# Nanobody swaps against a Chloroflexota antibiotic biosynthesis monooxygenase

This site on the antibiotic biosynthesis monooxygenase of a Chloroflexota bacterium poses a mixed chemical problem. A helical stretch sets small hydrophobic side chains among polar and charged ones, and a nearby strand carries an acid next to a base. A binder has to cover the nonpolar parts without stranding polar groups that would otherwise be in water.

Target sequence: MYAQVSSITLQPGKVDEWLAITRDAILPAAQERPGFVSALILVDREKHTGIGISIWETEADVDAVASSGFYQEQVAKVAGCLVGTAERQVLEVAIQVRR

Starting nanobody (VHH): QVQLQESGGGLVQAGGSLRLSCAASERTSSIISMGWFRQGPGKEREFAAAIFLSSGFAYYADSVKGRFTISRDNDKNTVYLQMNSLKPDDTAVYYCAAMSPRNSKFGPGPESWDYWGQGTQVTVSS

Folding the sequences together gives this model.
């Protein structure tokens, strides 16, 4: 499995708008893509930073998220909330534990 | 190698309309989005509008929202910017830009765009 990690800085006062768009538009669209497994949306409300983590079955699935333009389209939906650029990383999920 | 060619600029009265076109080279399979930036006299180049070629999702700067409409013709590798209700403040050189898939950074600024046209002048007289 592979993780996409997207890191952002948010304009003051835009955290809840970012979360709403993520819940209502971005995550529903992501769940329809081939290989989507799960997601976590992390926020630091004091620093106005956010991290979206999504888990994908294969490297090809997560690479297609960016190569298709899907990732960039989702970030464009929240561009009005951002300061600067969103930063994307792809990492292998080496260890995962669930209860 | 993507080459972009703009057309459609010119002089227009305030309240008028213009339509800009931007054609990409036929070998454009690596382009995911096309859009328009503009640079007014003494100003920085700023984002105006863009469209994602596969989905048709379009997005706009607040300053042009409701007045400008971006559209695409994928068969011609061309995007269009319909500019209505033009104001003197819309006077600028309009640059076509194209975005390739990037794995690390994305934002509305010009740093996220890989290919640029030569620009076309739009002048809105009062």
């Amino acid at each position: 499995m592979y993780a996409q990690v997207s890191s952002i800085t948010l304009q003051p006062g835009k955290v809840d708008e970012w979360l709403a768009i993520t819940r209502d538009a971005i995550l529903p669209a992501a769940q329809e893509r081939p290989g989507f497994v799960s997601a976590l949306i992390l926020v630091d409300r004091e620093k106005h930073t956010g991290i979206g983590i999504s888990i994908w079955e294969t490297e090809a699935d997560v690479d297609a998220v960016a190569s298709s333009g899907f990732y960039q389209e989702q970030v464009a939906k929240v561009a009005g909330c951002l300061v600067g650029t969103a930063e994307r990383q792809v990492l292998e999920v080496a260890i995962q534990v669930r209860r | 190698q993507v080459q972009l060619q703009e057309s459609g600029g010119g002089l227009v009265q305030a309240g008028g309309s213009l339509r800009l076109s931007c054609a990409a080279s036929e070998r454009t399979s690596s382009i995911i989005s096309m859009g328009w930036f503009r640079q007014g006299p003494g100003k920085e180049r700023e984002f105006a509008a863009a469209i994602f070629l596969s989905s048709g999702f379009a997005y706009y700067a607040d300053s042009v929202k409701g007045r400008f409409t971006i559209s695409r013709d994928n068969d011609k590798n061309t995007v269009y910017l319909q500019m209505n209700s033009l104001k003197p403040d819309d006077t600028a050189v309009y640059y076509c830009a194209a975005m390739s898939p990037r794995n690390s950074k994305f934002g509305p600024g010009p740093e996220s765009w890989d290919y640029w046209g030569q620009g076309t002048q739009v002048t809105v007289s009062s």

Numbering is sequential along each chain, with no antibody scheme applied. All structures are computed, and every verdict on binding comes from a prediction about the interface rather than a measurement.

At the start, the nanobody's CDR2 lies against the target's helical Gln72, Glu73, Ala76 and Lys77. CDR1 touches target Gly69 and Gln72, while CDR3 reaches from the helical region to target Thr85 through Arg88. Every swap is made in the nanobody, and each variant is compared with the reference, the best design up to that point, which is initially the starting sequence.

## Phe57Tyr

Phe57Tyr, in CDR2, is predicted to be tolerated, with no clear gain or loss. Phenylalanine rests against target Glu73, Ala76 and Lys77, and tyrosine keeps Glu73 and Lys77 while leaving Ala76. The ring appears to do much the same job with a hydroxyl attached. The reference is unchanged.

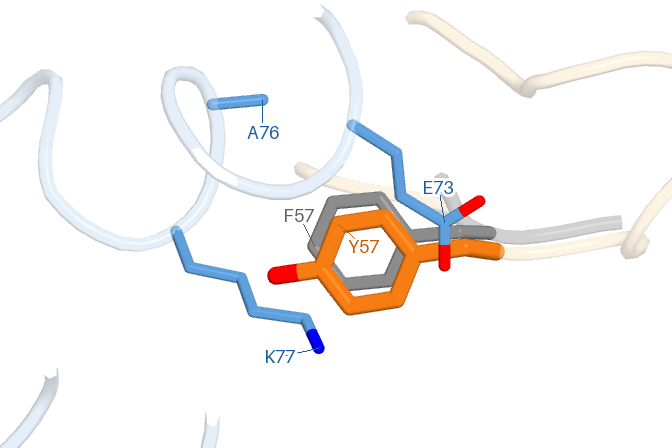
Phe57Tyr beside target Glu73, Ala76 and Lys77, with the old side chain in gray, the new one in orange and target residues in blue. Only one of the repeated predictions is pictured each time, with dashes for its possible hydrogen bonds; a bond that most other predictions lack is treated as absent in the text.

## Phe52Tyr/Met99Leu

Together, Phe52Tyr and Met99Leu are predicted to be severely damaging. In the reference, Phe52 of CDR2 covers target Gln72, Glu73 and Ala76, and Met99 of CDR3 also leans on Gln72. The variant cannot be placed reliably on the target, so its contacts are unknown. Both swaps alter the packing around Gln72, and either could be responsible.

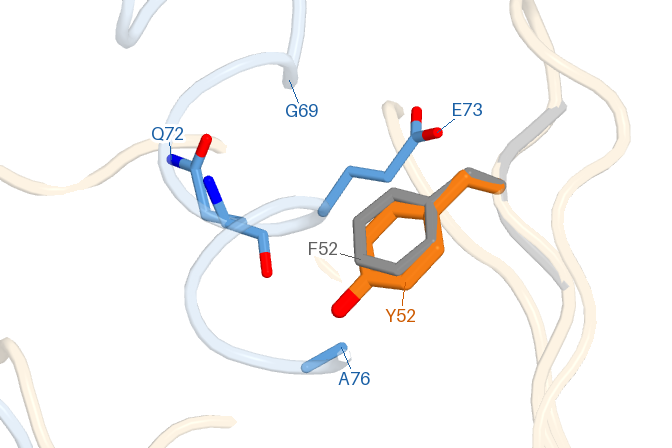
Phe52Tyr laid onto the reference pose, with target Gly69, Gln72, Glu73 and Ala76.

## Tyr59Ile/Asn103Pro

The Tyr59Ile/Asn103Pro variant is predicted to be damaging. In CDR2, isoleucine retains tyrosine's contact with target Ala76. In CDR3, Asn103 only grazes target Ala66 and Arg88, whereas proline makes a backbone hydrogen bond to Arg88. However, the nanobody's Met99 leaves Gln72, Phe106 leaves Ala76 and Glu111 leaves Thr85. Proline's restricted backbone may reshape the loop, though the swaps cannot be judged separately.

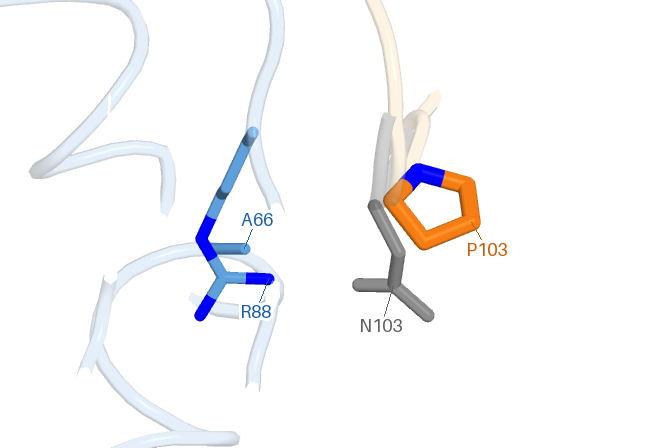
Asn103Pro near target Ala66 and Arg88.

## Ile32Val

Shortening a CDR1 side chain with Ile32Val is predicted to be tolerated. Isoleucine touches target Gly69 and Gln72, while valine, one carbon smaller, reaches only Gly69. The lost contact seems to matter little here, but nothing is gained and Ile32 stays.

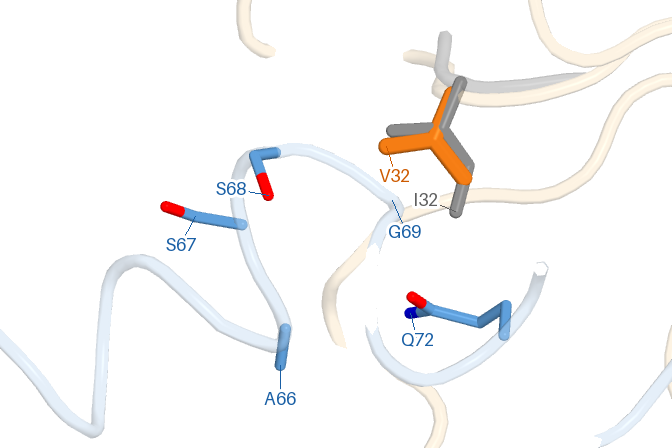
Ile32Val with target Ala66 through Gly69 and Gln72.

## Ser55Lys

Ser55Lys is predicted to be damaging. The CDR2 serine hydrogen-bonds to target Glu73, but lysine hardly meets that residue and forms no salt bridge. Its amine probably sits on too long a chain to replace a close hydroxyl, so opposite charge alone does not secure a pairing.

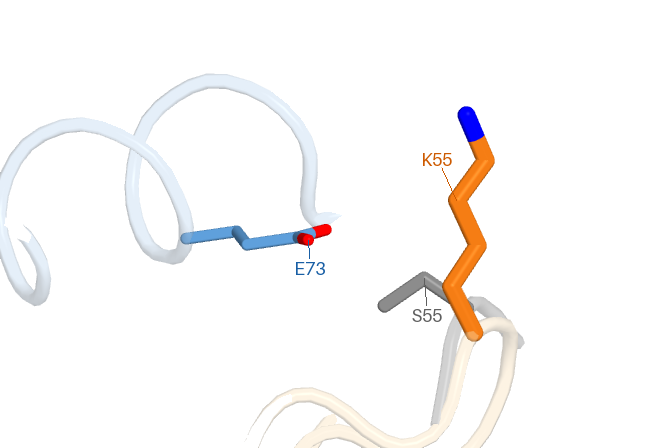
Ser55Lys next to target Glu73.

## Phe57Asp/Lys105Ile

Combining Phe57Asp with Lys105Ile is predicted to be highly damaging. Aspartate gives up the ring's packing along the helix and brings a negative charge close to target Glu73. In CDR3, Lys105 lies against target Glu87 and forms a salt bridge with it, while isoleucine contacts Thr85 instead. Added repulsion and lost attraction are both plausible causes.

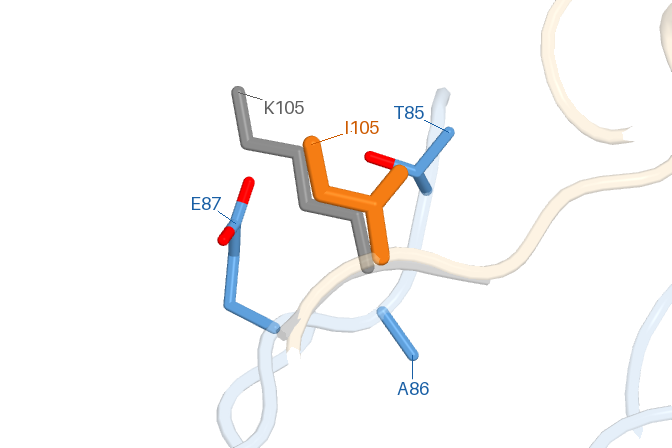
Lys105Ile beside target Thr85, Ala86 and Glu87.

## Phe52Lys/Lys105Thr

Phe52Lys/Lys105Thr is predicted to be severely damaging. No dependable bound arrangement emerges, so only the old contacts can inform an explanation. A flexible, charged chain replaces the ring over target Gln72, Glu73 and Ala76, and a neutral threonine replaces the salt-bridge partner of target Glu87. The variant may therefore lose its hold on both helix and strand.

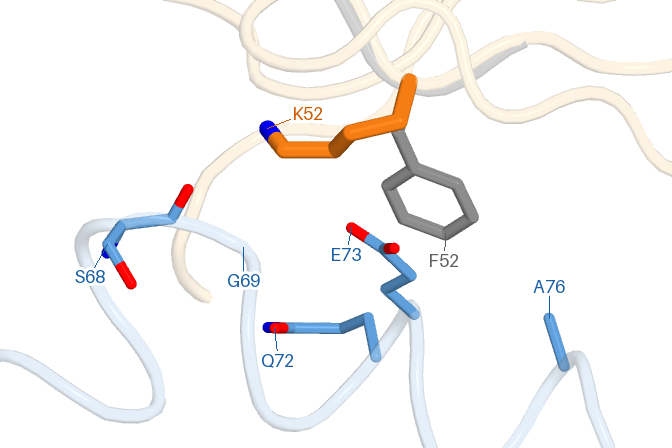
Phe52Lys superimposed on the reference pose, with target Ser68, Gly69, Gln72, Glu73 and Ala76.

## Phe52Lys/Glu111Asn

When Phe52Lys is paired with Glu111Asn, the result is predicted to be severely damaging. The variant's position on the target is again uncertain. Lys105 remains this time, and the second swap replaces a CDR3 glutamate that rests on target Thr85. Loss of the Phe52 ring is the common factor and a reasonable suspect, although neither pair isolates it.

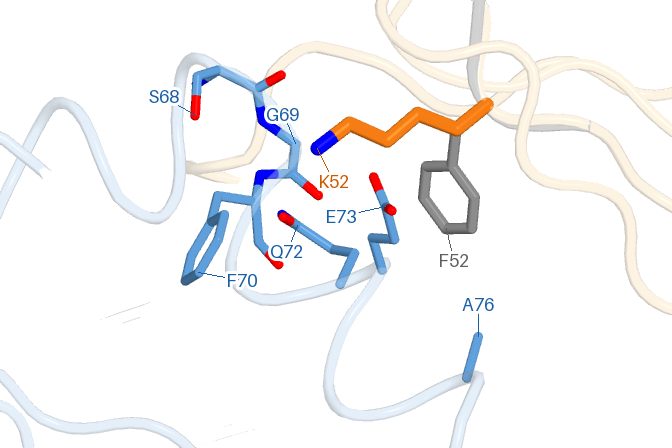
Phe52Lys overlaid on the reference pose, with target Ser68 through Phe70, Gln72, Glu73 and Ala76.

## Phe57Leu

On its own, Phe57Leu is predicted to be damaging. Leucine keeps contact with target Glu73 but loses Ala76 and Lys77. Since tyrosine is tolerated here, the position seems to need more than hydrophobicity, perhaps the reach and flat face of an aromatic ring.

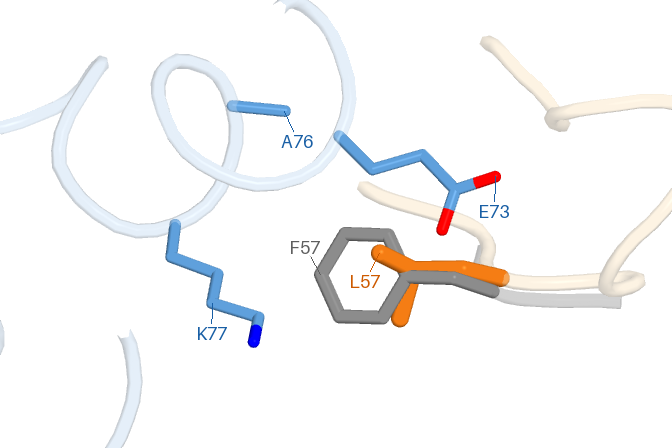
Phe57Leu with target Glu73, Ala76 and Lys77.

## Ser55Asn/Ser104Tyr

Ser55Asn and Ser104Tyr are jointly predicted to be very damaging. Asparagine preserves the hydrogen bond to target Glu73, and tyrosine preserves the backbone-to-backbone hydrogen bond between CDR3 position 104 and target Arg88. The contacts do not explain the decline. Both side chains grow, but crowding is only a guess.

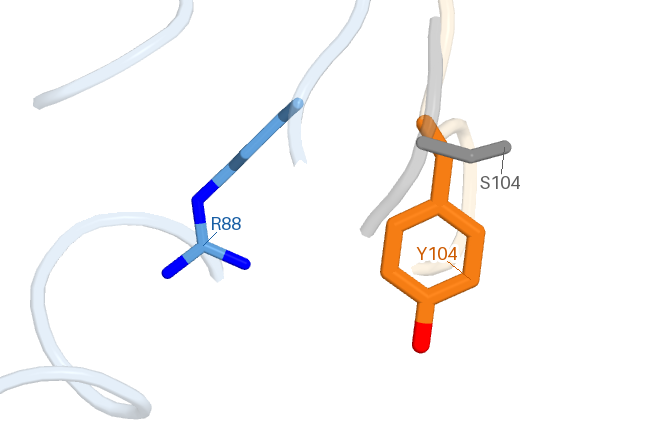
Ser104Tyr beside target Arg88.

## Ser104Thr/Phe106Tyr

The CDR3 pair Ser104Thr/Phe106Tyr is predicted to be advantageous. Threonine keeps the backbone bond to target Arg88, and tyrosine keeps the one from position 106 to target Ala86. Where phenylalanine packs against target Gln72, Val75 and Ala76, tyrosine packs against Tyr71 and Gln72 and hydrogen-bonds to Gln72.

That new bond may help, as may threonine's branched side chain, which favors an extended backbone. Neither swap can claim the gain alone. Both carry forward into the new reference.

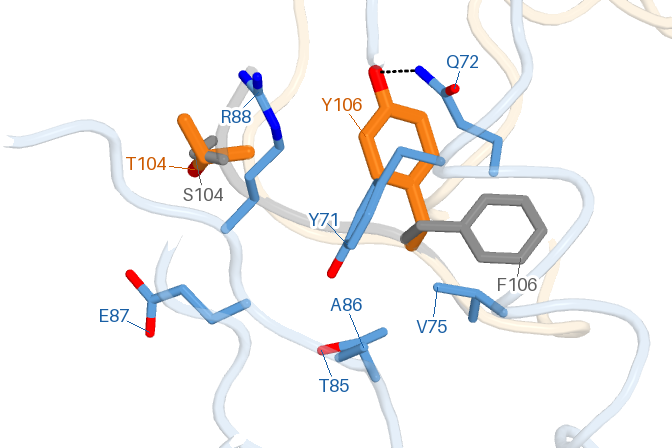
Ser104Thr and Phe106Tyr with target Tyr71, Gln72, Val75 and Thr85 through Arg88.

## Thr104Asp

Thr104Asp is predicted to be damaging. The backbone bond to target Arg88 survives, but the rest of CDR3 adjusts. The nanobody's Arg102 and Asn103 gain backbone hydrogen bonds to target Gln72 and Arg88, respectively. Tyr106 trades its Tyr71 contact and Gln72 hydrogen bond for packing on Val75, and Glu111 leaves Thr85. Aspartate forms no salt bridge with Arg88, and its charge may be unwelcome near target Glu87.

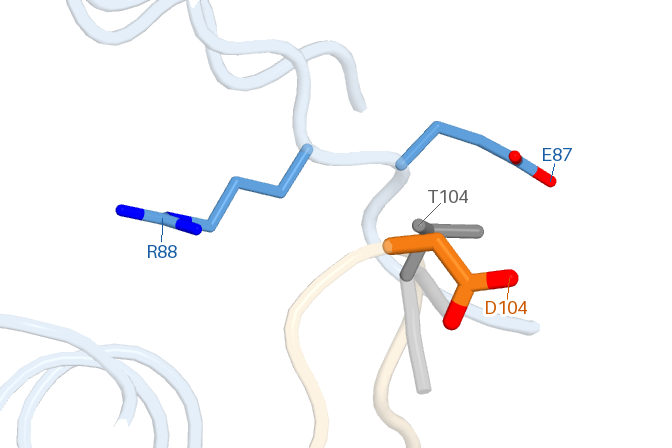
Thr104Asp with target Glu87 and Arg88.

## Phe57Asp/Thr104Met

Making Phe57Asp and Thr104Met together is predicted to be strongly damaging. In this reference, Phe57 lies against target Glu73 and Lys77. Aspartate loses Lys77 and touches Glu73, again bringing like charges together. Methionine keeps the backbone bond to target Arg88. Repulsion is the visible liability, but a cost from the longer side chain at 104 cannot be excluded.

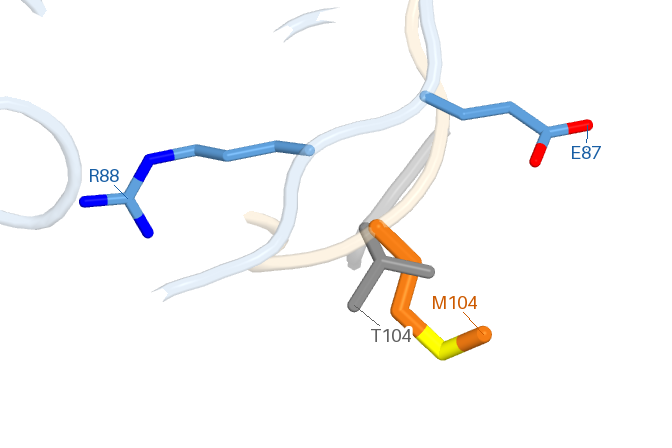
Thr104Met with target Glu87 and Arg88.

## Phe52Leu

The single swap Phe52Leu is predicted to be severely damaging. Leucine still touches target Gln72 and Glu73 but exchanges Ala76 for Gly69. Elsewhere, the nanobody's Ser54 gains a hydrogen bond to the target's Ser68 backbone, Tyr59 gains one to Gln72, and Tyr106 meets Arg88. Ile32 loses its packing on Gln72, and Tyr106 its hydrogen bond there. Such scattered changes suggest that the Phe52 ring helps seat the whole nanobody.

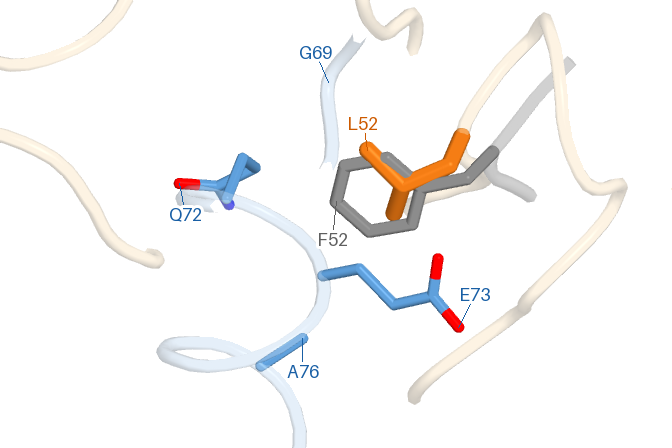
Phe52Leu with target Gly69, Gln72, Glu73 and Ala76.

## Phe57Tyr/Tyr106Thr

Phe57Tyr combined with Tyr106Thr is predicted to be advantageous. Tyr57 keeps target Glu73 but loses Lys77. Thr106 gives up the Tyr71 contact and the hydrogen bond to Gln72, packs against target Gln72 and Val75, and retains the backbone bond to Ala86. Nearby, the nanobody's Thr104 gains a hydrogen bond to target Glu87, and Lys105 goes from packing against Glu87 to forming a salt bridge with it.

A smaller residue at 106 may let CDR3 settle against the strand. The earlier neutral result for Phe57Tyr fits that idea, though it comes from a different background. This variant becomes the reference, with both swaps retained.

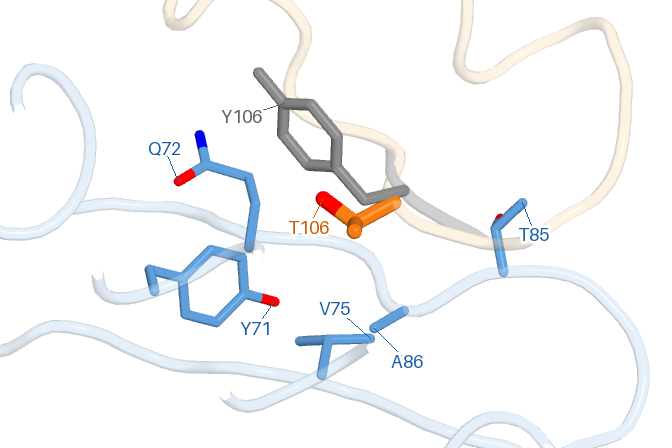
Tyr106Thr among target Tyr71, Gln72, Val75, Thr85 and Ala86.

## Ile32Thr/Tyr57Lys

Ile32Thr/Tyr57Lys is predicted to be highly damaging. Threonine keeps target Gly69 and loses Gln72, as the tolerated valine does, but it also introduces a polar group. Lysine lies against target Glu73, like tyrosine, without forming a salt bridge, and the nanobody's Lys105 loses its bridge to Glu87. Removing the ring at 57 is a plausible cause, although the polarity at 32 could contribute.

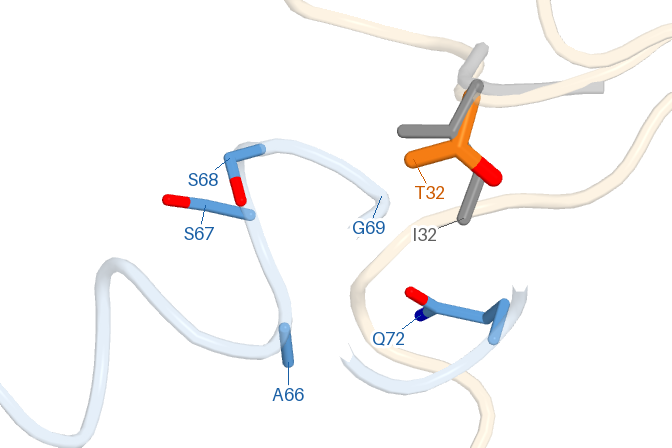
Ile32Thr with target Ala66 through Gly69 and Gln72.

## Ser112Ala

Ser112Ala, in CDR3, is predicted to be advantageous. Serine and alanine both merely brush target Thr85, so direct contact does not explain the gain. Elsewhere, the nanobody's Tyr57 picks up target Ala76, Tyr59 picks up Ala79 and Thr106 picks up Tyr71, while Glu111 leaves Thr85. Removing the hydroxyl may adjust the loop and allow closer packing on the helix. Ala112 joins the reference.

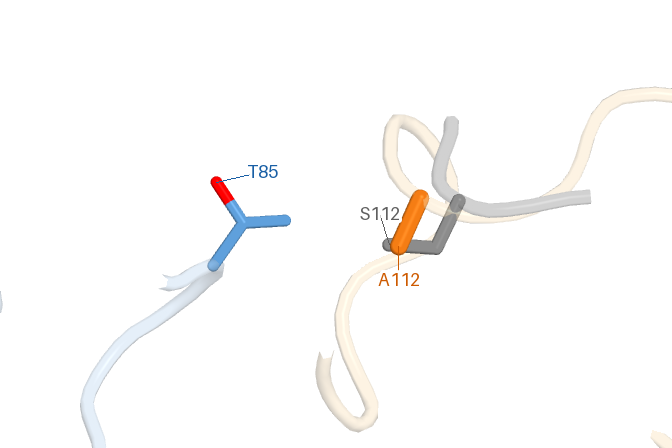
Ser112Ala near target Thr85.

## Phe52Tyr

Taken alone, Phe52Tyr is predicted to be damaging. Tyrosine keeps the packing on target Gln72, Glu73 and Ala76 and adds a hydrogen bond to the Gln72 backbone. The nanobody's Tyr57 loses Ala76, while Glu111 regains Thr85. The new bond may not repay the cost of taking a hydroxyl out of water and fitting it against the helix.

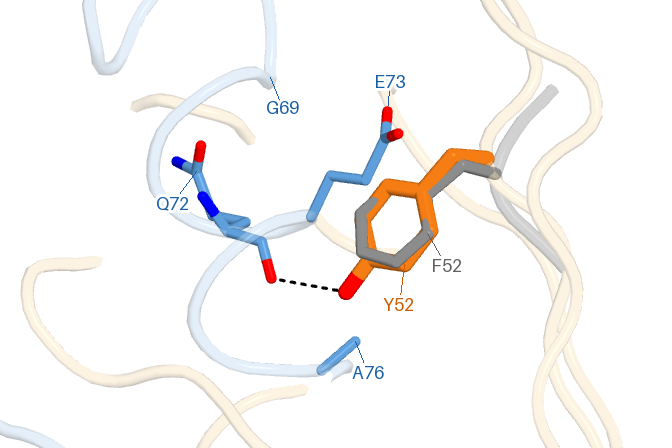
Phe52Tyr with target Gly69, Gln72, Glu73 and Ala76.

## Ile32Val/Gly107Asn

The Ile32Val/Gly107Asn variant is predicted to be severely damaging. Valine again keeps target Gly69 and loses Gln72. In CDR3, Gly107 only skims target Val75, whereas asparagine hydrogen-bonds to the Gly84 backbone and rests on Thr85. The nanobody's Pro101 and Asn103 gain backbone bonds to target Gln72, and Thr104 meets Tyr71 but loses its bond to Glu87. Tyr57 and Tyr59 lose target Ala76 and Ala79, respectively.

Because Ile32Val is tolerated in the starting design, suspicion falls on Gly107Asn, though it is not isolated. The loop may depend on glycine's small size or backbone freedom.

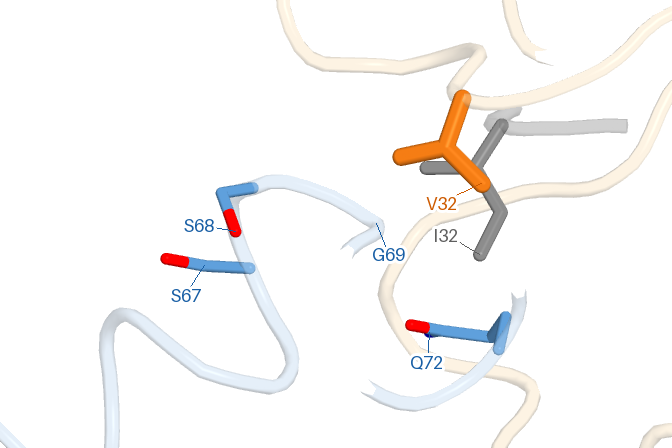
Ile32Val with target Ser67, Ser68, Gly69 and Gln72.

## The final design

The best design overall is the Ser112Ala variant, which carries Phe57Tyr/Ser104Thr/Phe106Thr/Ser112Ala relative to the start. It is predicted to bind far better than the starting nanobody, and its interface is modelled with confidence.

Final sequence: QVQLQESGGGLVQAGGSLRLSCAASERTSSIISMGWFRQGPGKEREFAAAIFLSSGYAYYADSVKGRFTISRDNDKNTVYLQMNSLKPDDTAVYYCAAMSPRNTKTGPGPEAWDYWGQGTQVTVSS

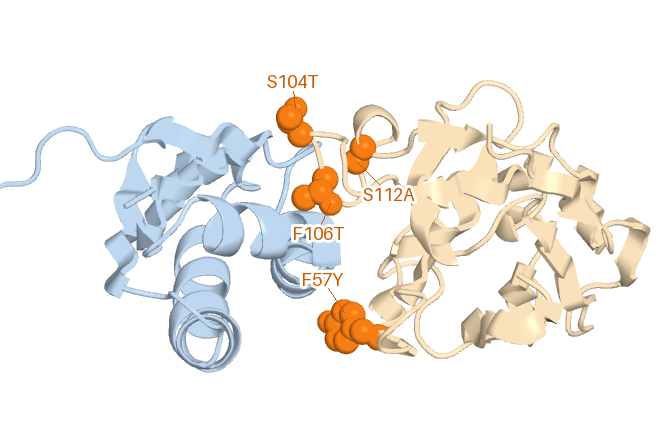
The final complex, with the target in pale blue, the nanobody in pale orange and the side chains that differ from the start as orange spheres.

## What this target wants from a binder

Against the helix, the predictions favor aromatic rings in CDR2. Phe52, covering target Gln72, Glu73 and Ala76, has the clearest requirement, since even tyrosine or leucine does worse. Position 57 accepts phenylalanine or tyrosine near target Glu73, Ala76 and Lys77. Ser55 supplies a short hydrogen-bond donor for Glu73, and position 32 takes isoleucine or valine against target Gly69. The nanobody's Tyr59, Met99, Pro101 and Pro108 complete the helical contacts, but none is tested alone.

Along the strand and the loop before it, the predictions favor a CDR3 that pairs its backbone with target Ala86 and Arg88 and offers polar partners to Glu87. Small, branched Thr104 and Thr106 provide the backbone pairing, Thr104 hydrogen-bonds to Glu87, and Lys105 supplies the salt bridge. Alanine is preferred to serine at 112, apparently through an indirect effect.

The predictions argue against replacing Phe52, against leucine at 57, lysine at 55 and aspartate at 104. On weaker evidence from paired swaps, they also disfavor charge at 57, bulk at 104, and the loss of Lys105 or Gly107. Several damaging variants gain hydrogen bonds, so a new bond is worth judging by what it displaces across the rest of the interface.